Nanobody design against a Leptospira DUF1508 domain-containing protein

A phenylalanine on a helix is the landmark of this site on the target, a DUF1508 domain-containing protein from Leptospira. Beside the helix runs a strand whose backbone is open to hydrogen bonding. Every structure and effect described here is a computer prediction, and none has been confirmed by experiment.

Target sequence: MKQYKSCLGVSELSNWKFFYKETSNGIYHFLGLRNSGNEVSYHGEGYDEVLSKCIEFAKIVEKNIQNI

Starting nanobody sequence: QVQLVESGGGSVQAGGSLRLSCAASGYTLSDYLVGWFRQAPGKEREGVAALIDSFGLTYYADSVKGRFTVSLDNAKNTVYLQMNSLKPEDTALYYCAATSTSNLSPFIPSKFDYWGQGTQVTVSA

Residues are numbered sequentially along each chain, with no antibody numbering scheme. The phenylalanine is the target's F57, which shares its helix with E56, I60, V61 and N64, and the target's strand runs from G37 to H43. In the starting design, the binder's CDR3 lies along the strand and reaches across to the helix, while CDR2 meets the helix through binder residues F55 and Y59. Each variant is made from the best design so far and compared with it.

Variant 1. The replacement N103H changes a CDR3 asparagine that hydrogen bonds to the backbone of the target's E39. The predicted verdict is reduced binding, and the starting design is retained. The variant cannot be placed on the target with confidence, so its contacts are unknown. Histidine can also form hydrogen bonds, but its ring holds the polar atoms in different positions, probably a poor match for this backbone.

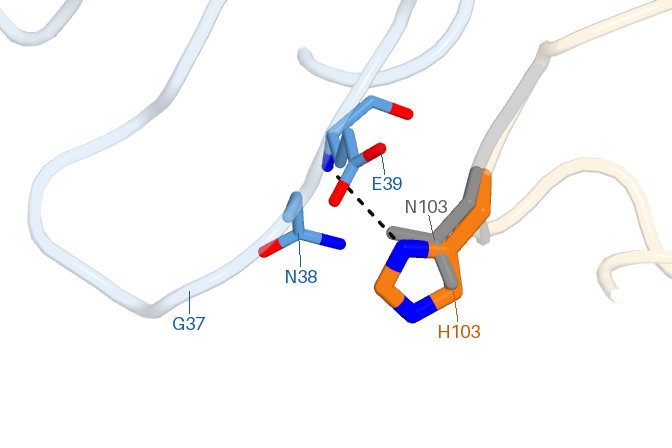
N103H near target residues G37, N38 and E39, with the old side chain in gray, the new one in orange and the target's residues in blue. Each close-up shows one of several predicted models, with close polar atoms joined by dashes; the discussion ignores those that don't recur across predictions.

Variant 2. Two CDR3 replacements come together, N103K and P106T. The asparagine bonds to the backbone of the target's E39, and the proline rests against the target's Y42 and F57. Predicted recognition of the target is far poorer, and neither change is kept. No reliable pose emerges. Lysine may be too long to reproduce the asparagine's bond, and threonine gives up a ring that both stiffens the loop and fits against aromatic side chains, but the two effects cannot be separated.

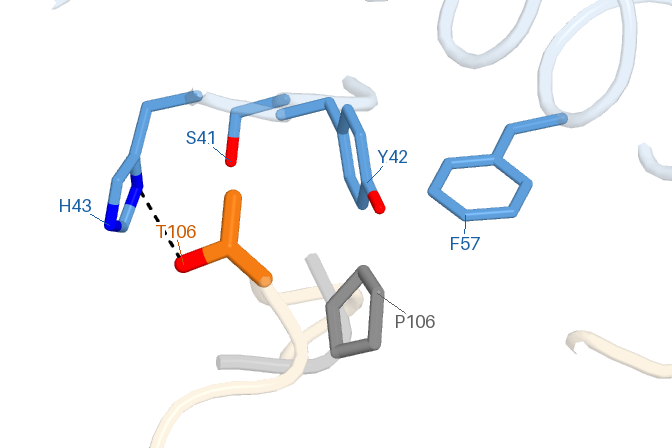
P106T with target residues S41, Y42, H43 and F57.

Variant 3. S105L replaces a CDR3 serine that hydrogen bonds to both the backbone and the side chain of the target's S41. The modelled interface is much worse than that of the best design so far, and the serine stays. The position of the variant on the target is uncertain. Leucine has no hydroxyl to make those bonds, and it likely adds bulk where the loop needs to lie close to the strand.

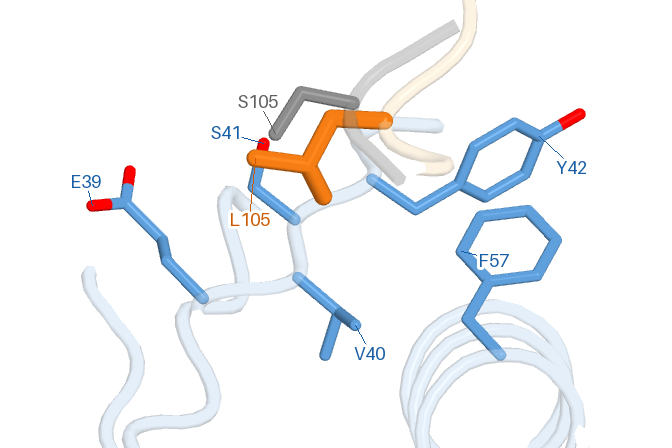
S105L laid onto the earlier design's pose, with target residues E39, V40, S41, Y42 and F57.

Variant 4. I52F enlarges a CDR2 residue that only grazes the target's I60. In silico, the replacement should lower affinity sharply, and it is dropped. There is no trustworthy complex to inspect, and so light an original contact does little to explain the loss. The aromatic ring may crowd the helix or disturb the nanobody's own loops.

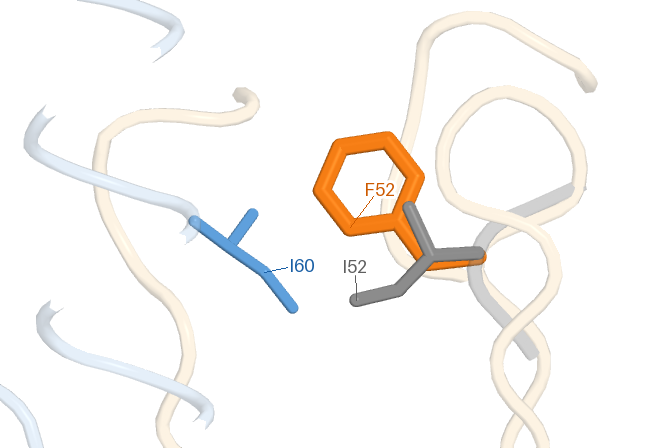
I52F laid onto the earlier design's pose, with the target's I60.

Variant 5. L57R changes the binder's L57, a CDR2 residue in slight contact with the target's E56 and I60. Taken alone, this variant is predicted to bind far less tightly than the best design so far, and it is set aside. No dependable pose is found. Although arginine could in principle pair with the glutamate, a long, charged side chain may be hard to accommodate beside the nonpolar part of the helix.

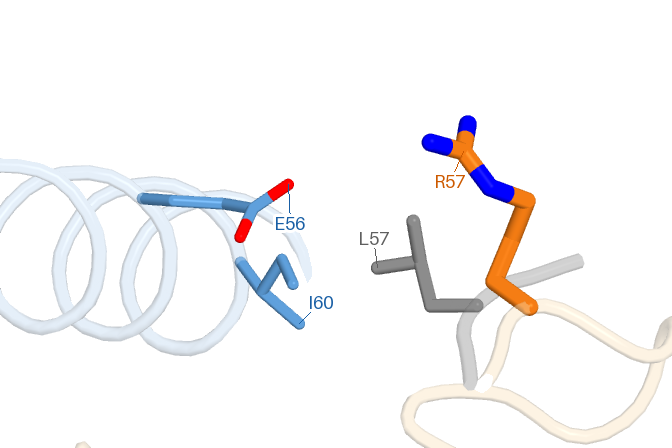
L57R laid onto the earlier design's pose, with target residues E56 and I60.

Variant 6. S102N alters a CDR3 serine that uses its backbone to hydrogen bond with the target's N38. The computed verdict is essentially unchanged binding, so the starting design remains the best so far. Asparagine makes the same bond. Because the contact comes from the main chain, exchanging one small polar side chain for another plausibly matters little.

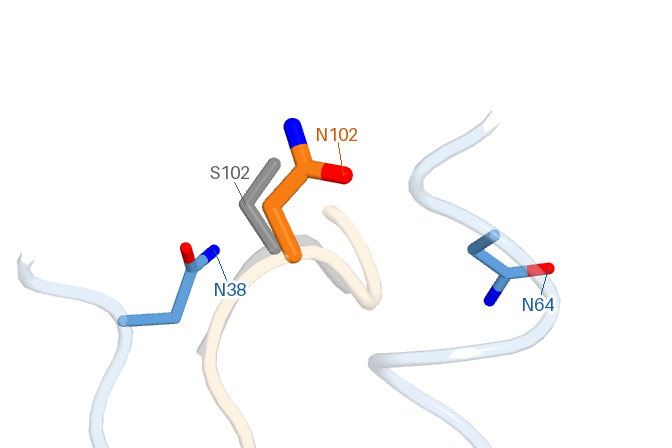
S102N with target residues N38 and N64.

Variant 7. F107Q replaces a CDR3 phenylalanine that lies against the target's Y42 and H43. Recognition of the target is predicted to be far better, and the variant becomes the best design so far. Glutamine keeps contact with both residues and adds a hydrogen bond to the backbone of H43. Elsewhere, the binder's N103 settles against the target's E39, while the binder's Y59 loses its packing with target K53 and F57, and the binder's P106 loses its packing with target Y42. The gain likely comes from a side chain that can both pack and satisfy a backbone group on the strand, which a phenyl ring cannot do.

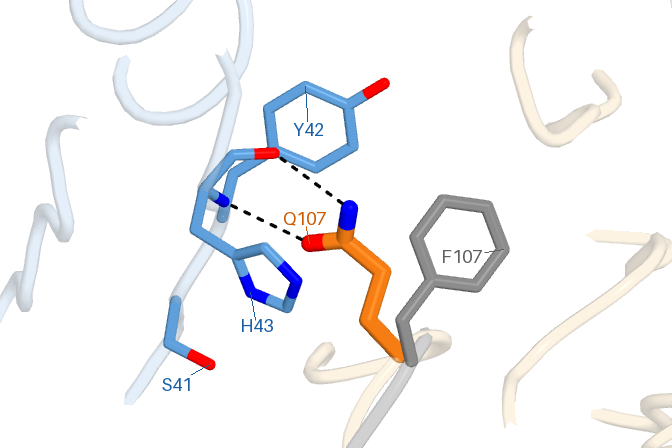
F107Q with target residues S41, Y42 and H43.

Variant 8. Q107D puts a shorter, acidic residue in place of the new glutamine, which touches the target's Y42 and H43 and bonds to the H43 backbone. The computed interface is much worse than that of the best design so far, so glutamine stays. Aspartate touches H43 and hydrogen bonds to its side chain, but the backbone bond and the Y42 contact are gone. The binder's S105 also loses its bond to the backbone of the target's S41. Bonding to the histidine side chain appears to be a poor substitute for holding the strand itself.

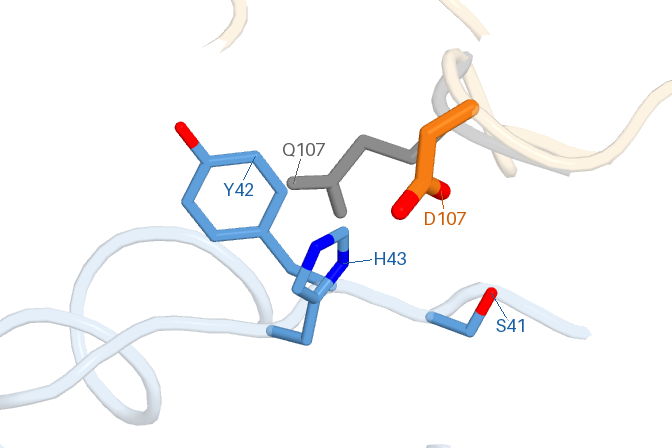
Q107D with target residues S41, Y42 and H43.

Variant 9. Q107N shortens the same glutamine by one carbon, retaining the amide with which it bonds to the backbone of the target's H43. In silico, this should lower affinity greatly, and it is not adopted. Asparagine keeps that bond and the contact with target Y42 but no longer packs against H43. The binder's F55 and S105 gain contact with target N64 and S41 respectively, and the binder's framework D62 comes near the like-charged target E49. These shifts suggest that the shorter side chain makes its bond at some cost to the overall fit. Of the residues tried here, only glutamine combines the backbone bond with packing against both target rings.

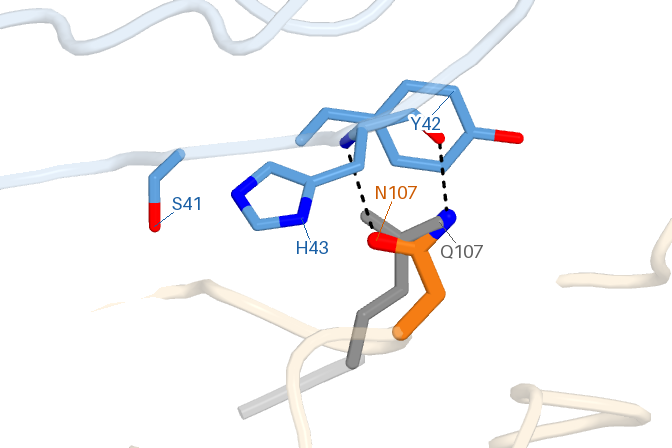
Q107N with target residues S41, Y42 and H43.

Variant 10. L104Q changes the CDR3 residue that bridges the two halves of the site. Its backbone pairs with the backbone of the target's E39 and S41, and its side chain nestles against the target's F57, I60 and V61. Taken alone, the variant is expected to bind far less tightly than the best design so far, and leucine is retained. The complex can no longer be modelled with confidence. The likely cause is a polar amide placed in a hydrophobic patch that offers it few hydrogen bonding partners.

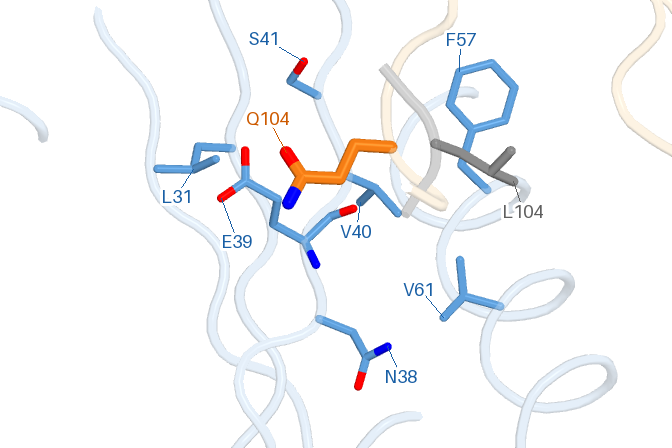
L104Q laid onto the earlier design's pose, with target residues L31, N38, E39, V40, S41, F57 and V61.

Variant 11. K111Y replaces a CDR3 lysine that forms a salt bridge with the target's E39. The predicted verdict is reduced binding, and the lysine stays. Tyrosine hydrogen bonds to E39 and lies against it, while the binder's N103 loses its packing with that residue. A neutral contact seems to be worth less to this glutamate than an opposite charge.

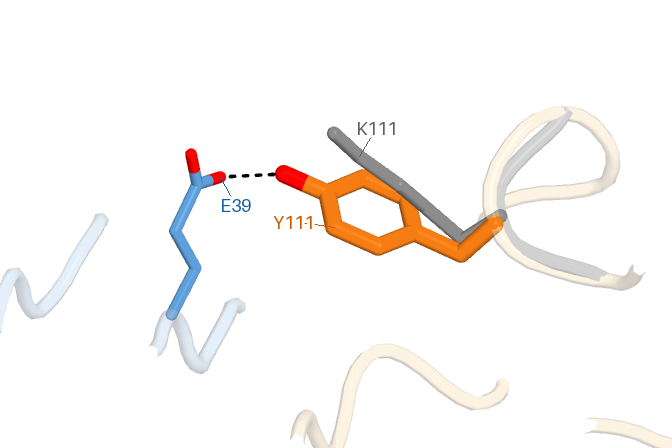
K111Y with the target's E39.

Variant 12. L104Y and S105P change adjacent CDR3 residues. The leucine pairs with the target's strand at E39 and S41 and contacts its F57, I60 and V61, while the serine bonds to its S41. Modelled recognition of the target is far poorer, and both replacements are discarded. No convincing pose is obtained. Tyrosine may be too large for the hydrophobic patch, and proline removes the serine hydroxyl while restricting the backbone. Either or both could be responsible.

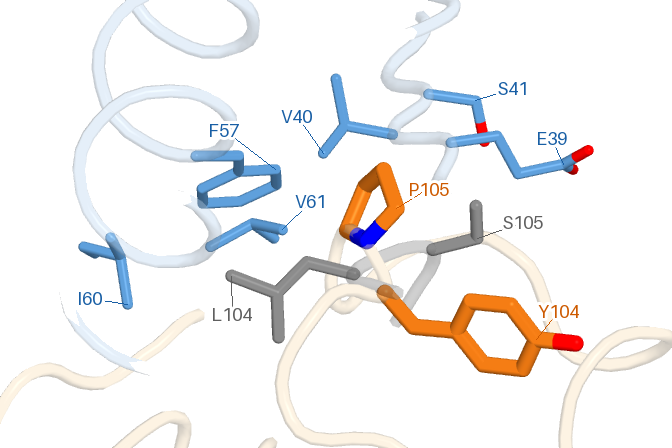
L104Y and S105P laid onto the earlier design's pose, with target residues E39, V40, S41, F57, I60 and V61.

Variant 13. N103R replaces the CDR3 asparagine that now both rests against the target's E39 and bonds to its backbone. The predicted interface is worse than that of the best design so far, which is kept. Arginine still touches E39, but it loses the backbone bond and forms no salt bridge in exchange. As with the histidine and lysine variants, the result suggests that a short amide suits this position better than a larger, basic side chain.

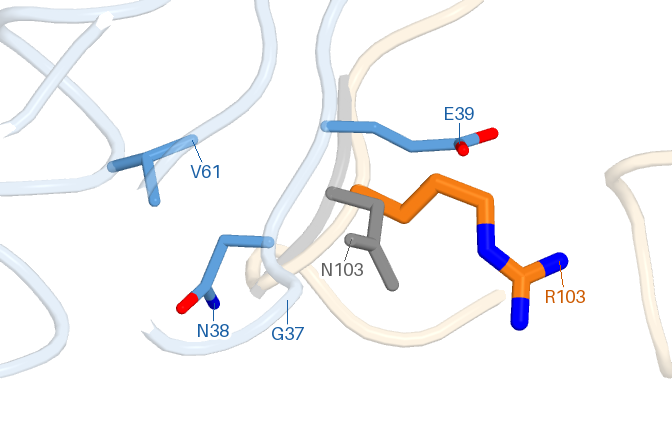
N103R with target residues G37, N38, E39 and V61.

Variant 14. T101V exchanges a hydroxyl for a methyl group in a CDR3 residue whose backbone hydrogen bonds to the target's N64. In silico, the replacement should raise affinity, and it joins F107Q in the best design so far. Valine packs against N64 in place of the hydrogen bond, and the binder's F55 gains contact with N64 too. Valine has nearly the shape of threonine, so the gain may reflect a snugger fit against the helix with no hydroxyl to strip of water.

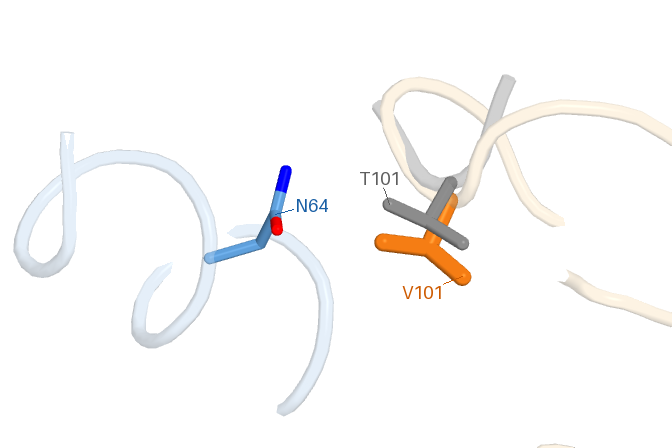
T101V with the target's N64.

Variant 15. S102L puts a larger, hydrophobic side chain on the CDR3 serine whose backbone bonds to the target's N38. Taken alone, the variant is predicted to bind less tightly than the best design so far, and serine is kept. The backbone bond survives, but leucine adds no steady contact and the binder's N103 loses its packing with the target's E39. Since asparagine is tolerated here, leucine's bulk or nonpolar character may be unsettling the neighboring part of the loop.

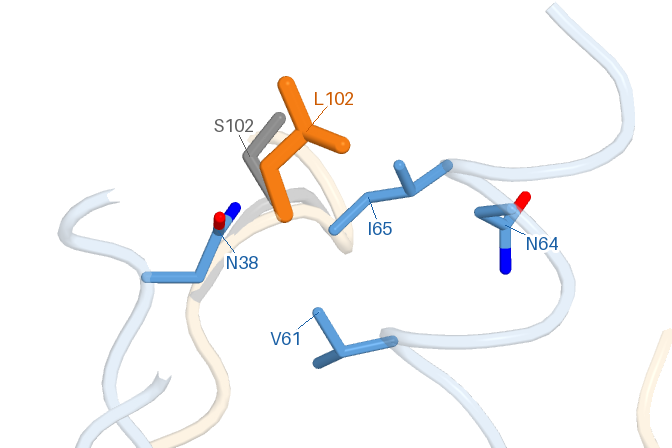
S102L with target residues N38, V61, N64 and I65.

Variant 16. N103H returns, this time with I108F, also in CDR3. The asparagine touches the target's E39 and bonds to its backbone, whereas the isoleucine only brushes the target's S41 and H43. The computed verdict is reduced binding, and neither replacement is carried forward. Phenylalanine packs against H43, but histidine loses the backbone bond and keeps only faint contact with E39. That loss agrees with the earlier result for N103H alone, though the effect of I108F by itself remains unknown.

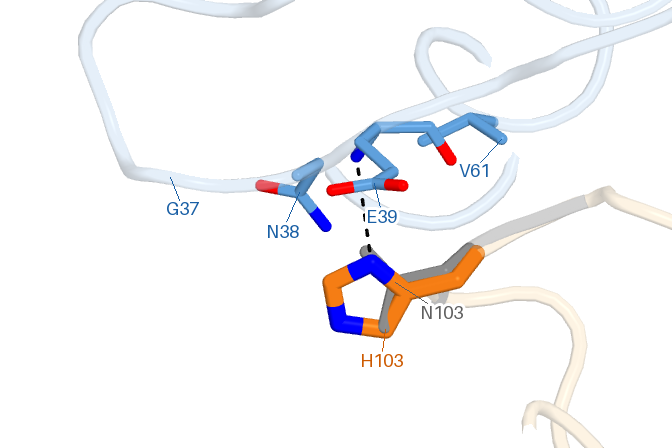
N103H with target residues G37, N38, E39 and V61.

Variant 17. D53P in CDR2 is combined with L104I in CDR3. The aspartate has no consistent contact with the target, while the leucine pairs with the backbone of target E39 and S41 and sits against target F57, I60 and V61. Predicted recognition of the target is better, and both replacements enter the best design so far. Isoleucine keeps all of leucine's contacts and proline makes no steady ones, so the contacts do not explain the gain. Isoleucine's branching may favor a strand-like backbone, or proline may stiffen CDR2, but neither is tested separately.

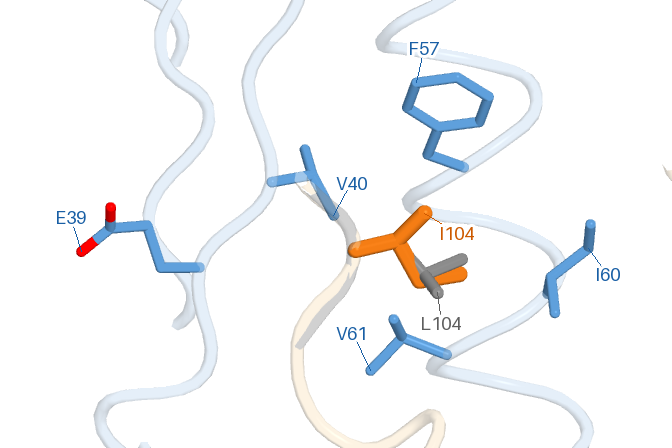
L104I with target residues E39, V40, F57, I60 and V61.

Variant 18. L57A trims the binder's L57, which by now lies against the target's F57 and I60. The modelled interface is about equal to that of the best design so far, so leucine is retained. Alanine only skims the target's E56 and I60, while the backbone of the binder's T58 gains a hydrogen bond to the target's K53. That bond may offset the lost packing. Together with the arginine variant, this suggests that the position tolerates a smaller nonpolar residue much more readily than a long, charged one.

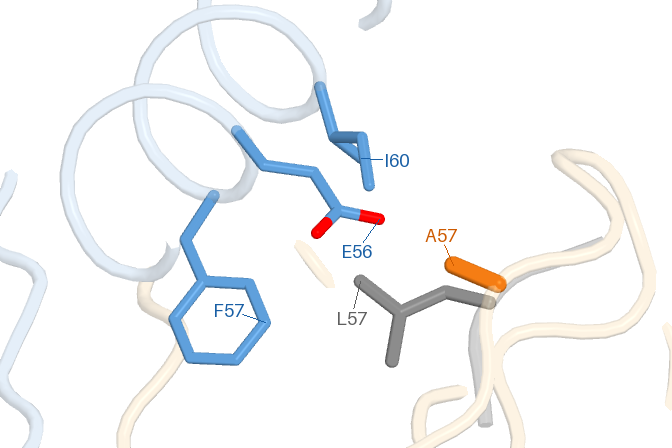
L57A with target residues E56, F57 and I60.

The best design overall is variant 17, which carries D53P, T101V, L104I and F107Q. Its interface is modelled with confidence, and it is predicted to bind far better than the starting design.

Final nanobody sequence: QVQLVESGGGSVQAGGSLRLSCAASGYTLSDYLVGWFRQAPGKEREGVAALIPSFGLTYYADSVKGRFTVSLDNAKNTVYLQMNSLKPEDTALYYCAATSVSNISPQIPSKFDYWGQGTQVTVSA

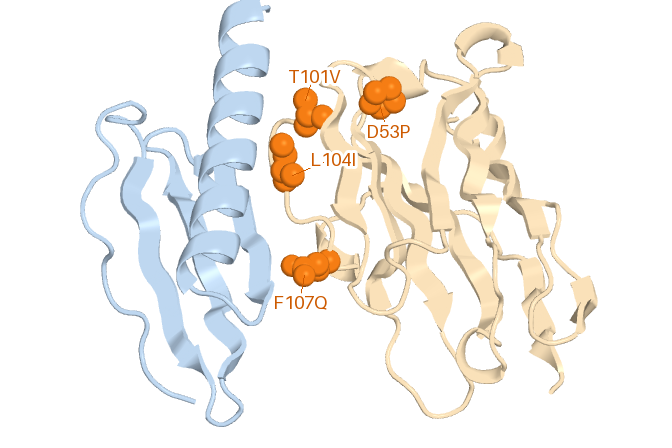
The whole final complex, with the target in pale blue, the binder in pale orange and the side chains that differ from the start as orange spheres.

The predictions favor a binder whose CDR3 pairs with the target's strand while covering the hydrophobic face of its helix. Binder position 104 does both, and it calls for an aliphatic side chain, isoleucine or leucine, against target F57, I60 and V61. Around it, the preferred residues are polar and closely sized: binder N103 for the backbone of target E39, binder S105 for target S41, and binder Q107, long enough to pack against target Y42 and H43 while bonding to the H43 backbone. A positive charge at binder position 111 suits target E39, valine at 101 suits target N64, and a small polar residue suffices at 102. The binder's P106, changed only as part of a pair, rests on target F57. In CDR2, the binder's F55 and L57 cover the helix around target I60, although alanine serves about as well at 57, and the binder's Y59 meets target Y42.

In the binder, the predictions argue against glutamine at 104, leucine at 102 or 105, larger basic residues at 103, shorter side chains at 107 and loss of the charge at 111. They also disfavor an aromatic ring at 52 and arginine at 57. Along the strand, they generally reward side chains that reach the target's backbone without giving up their packing.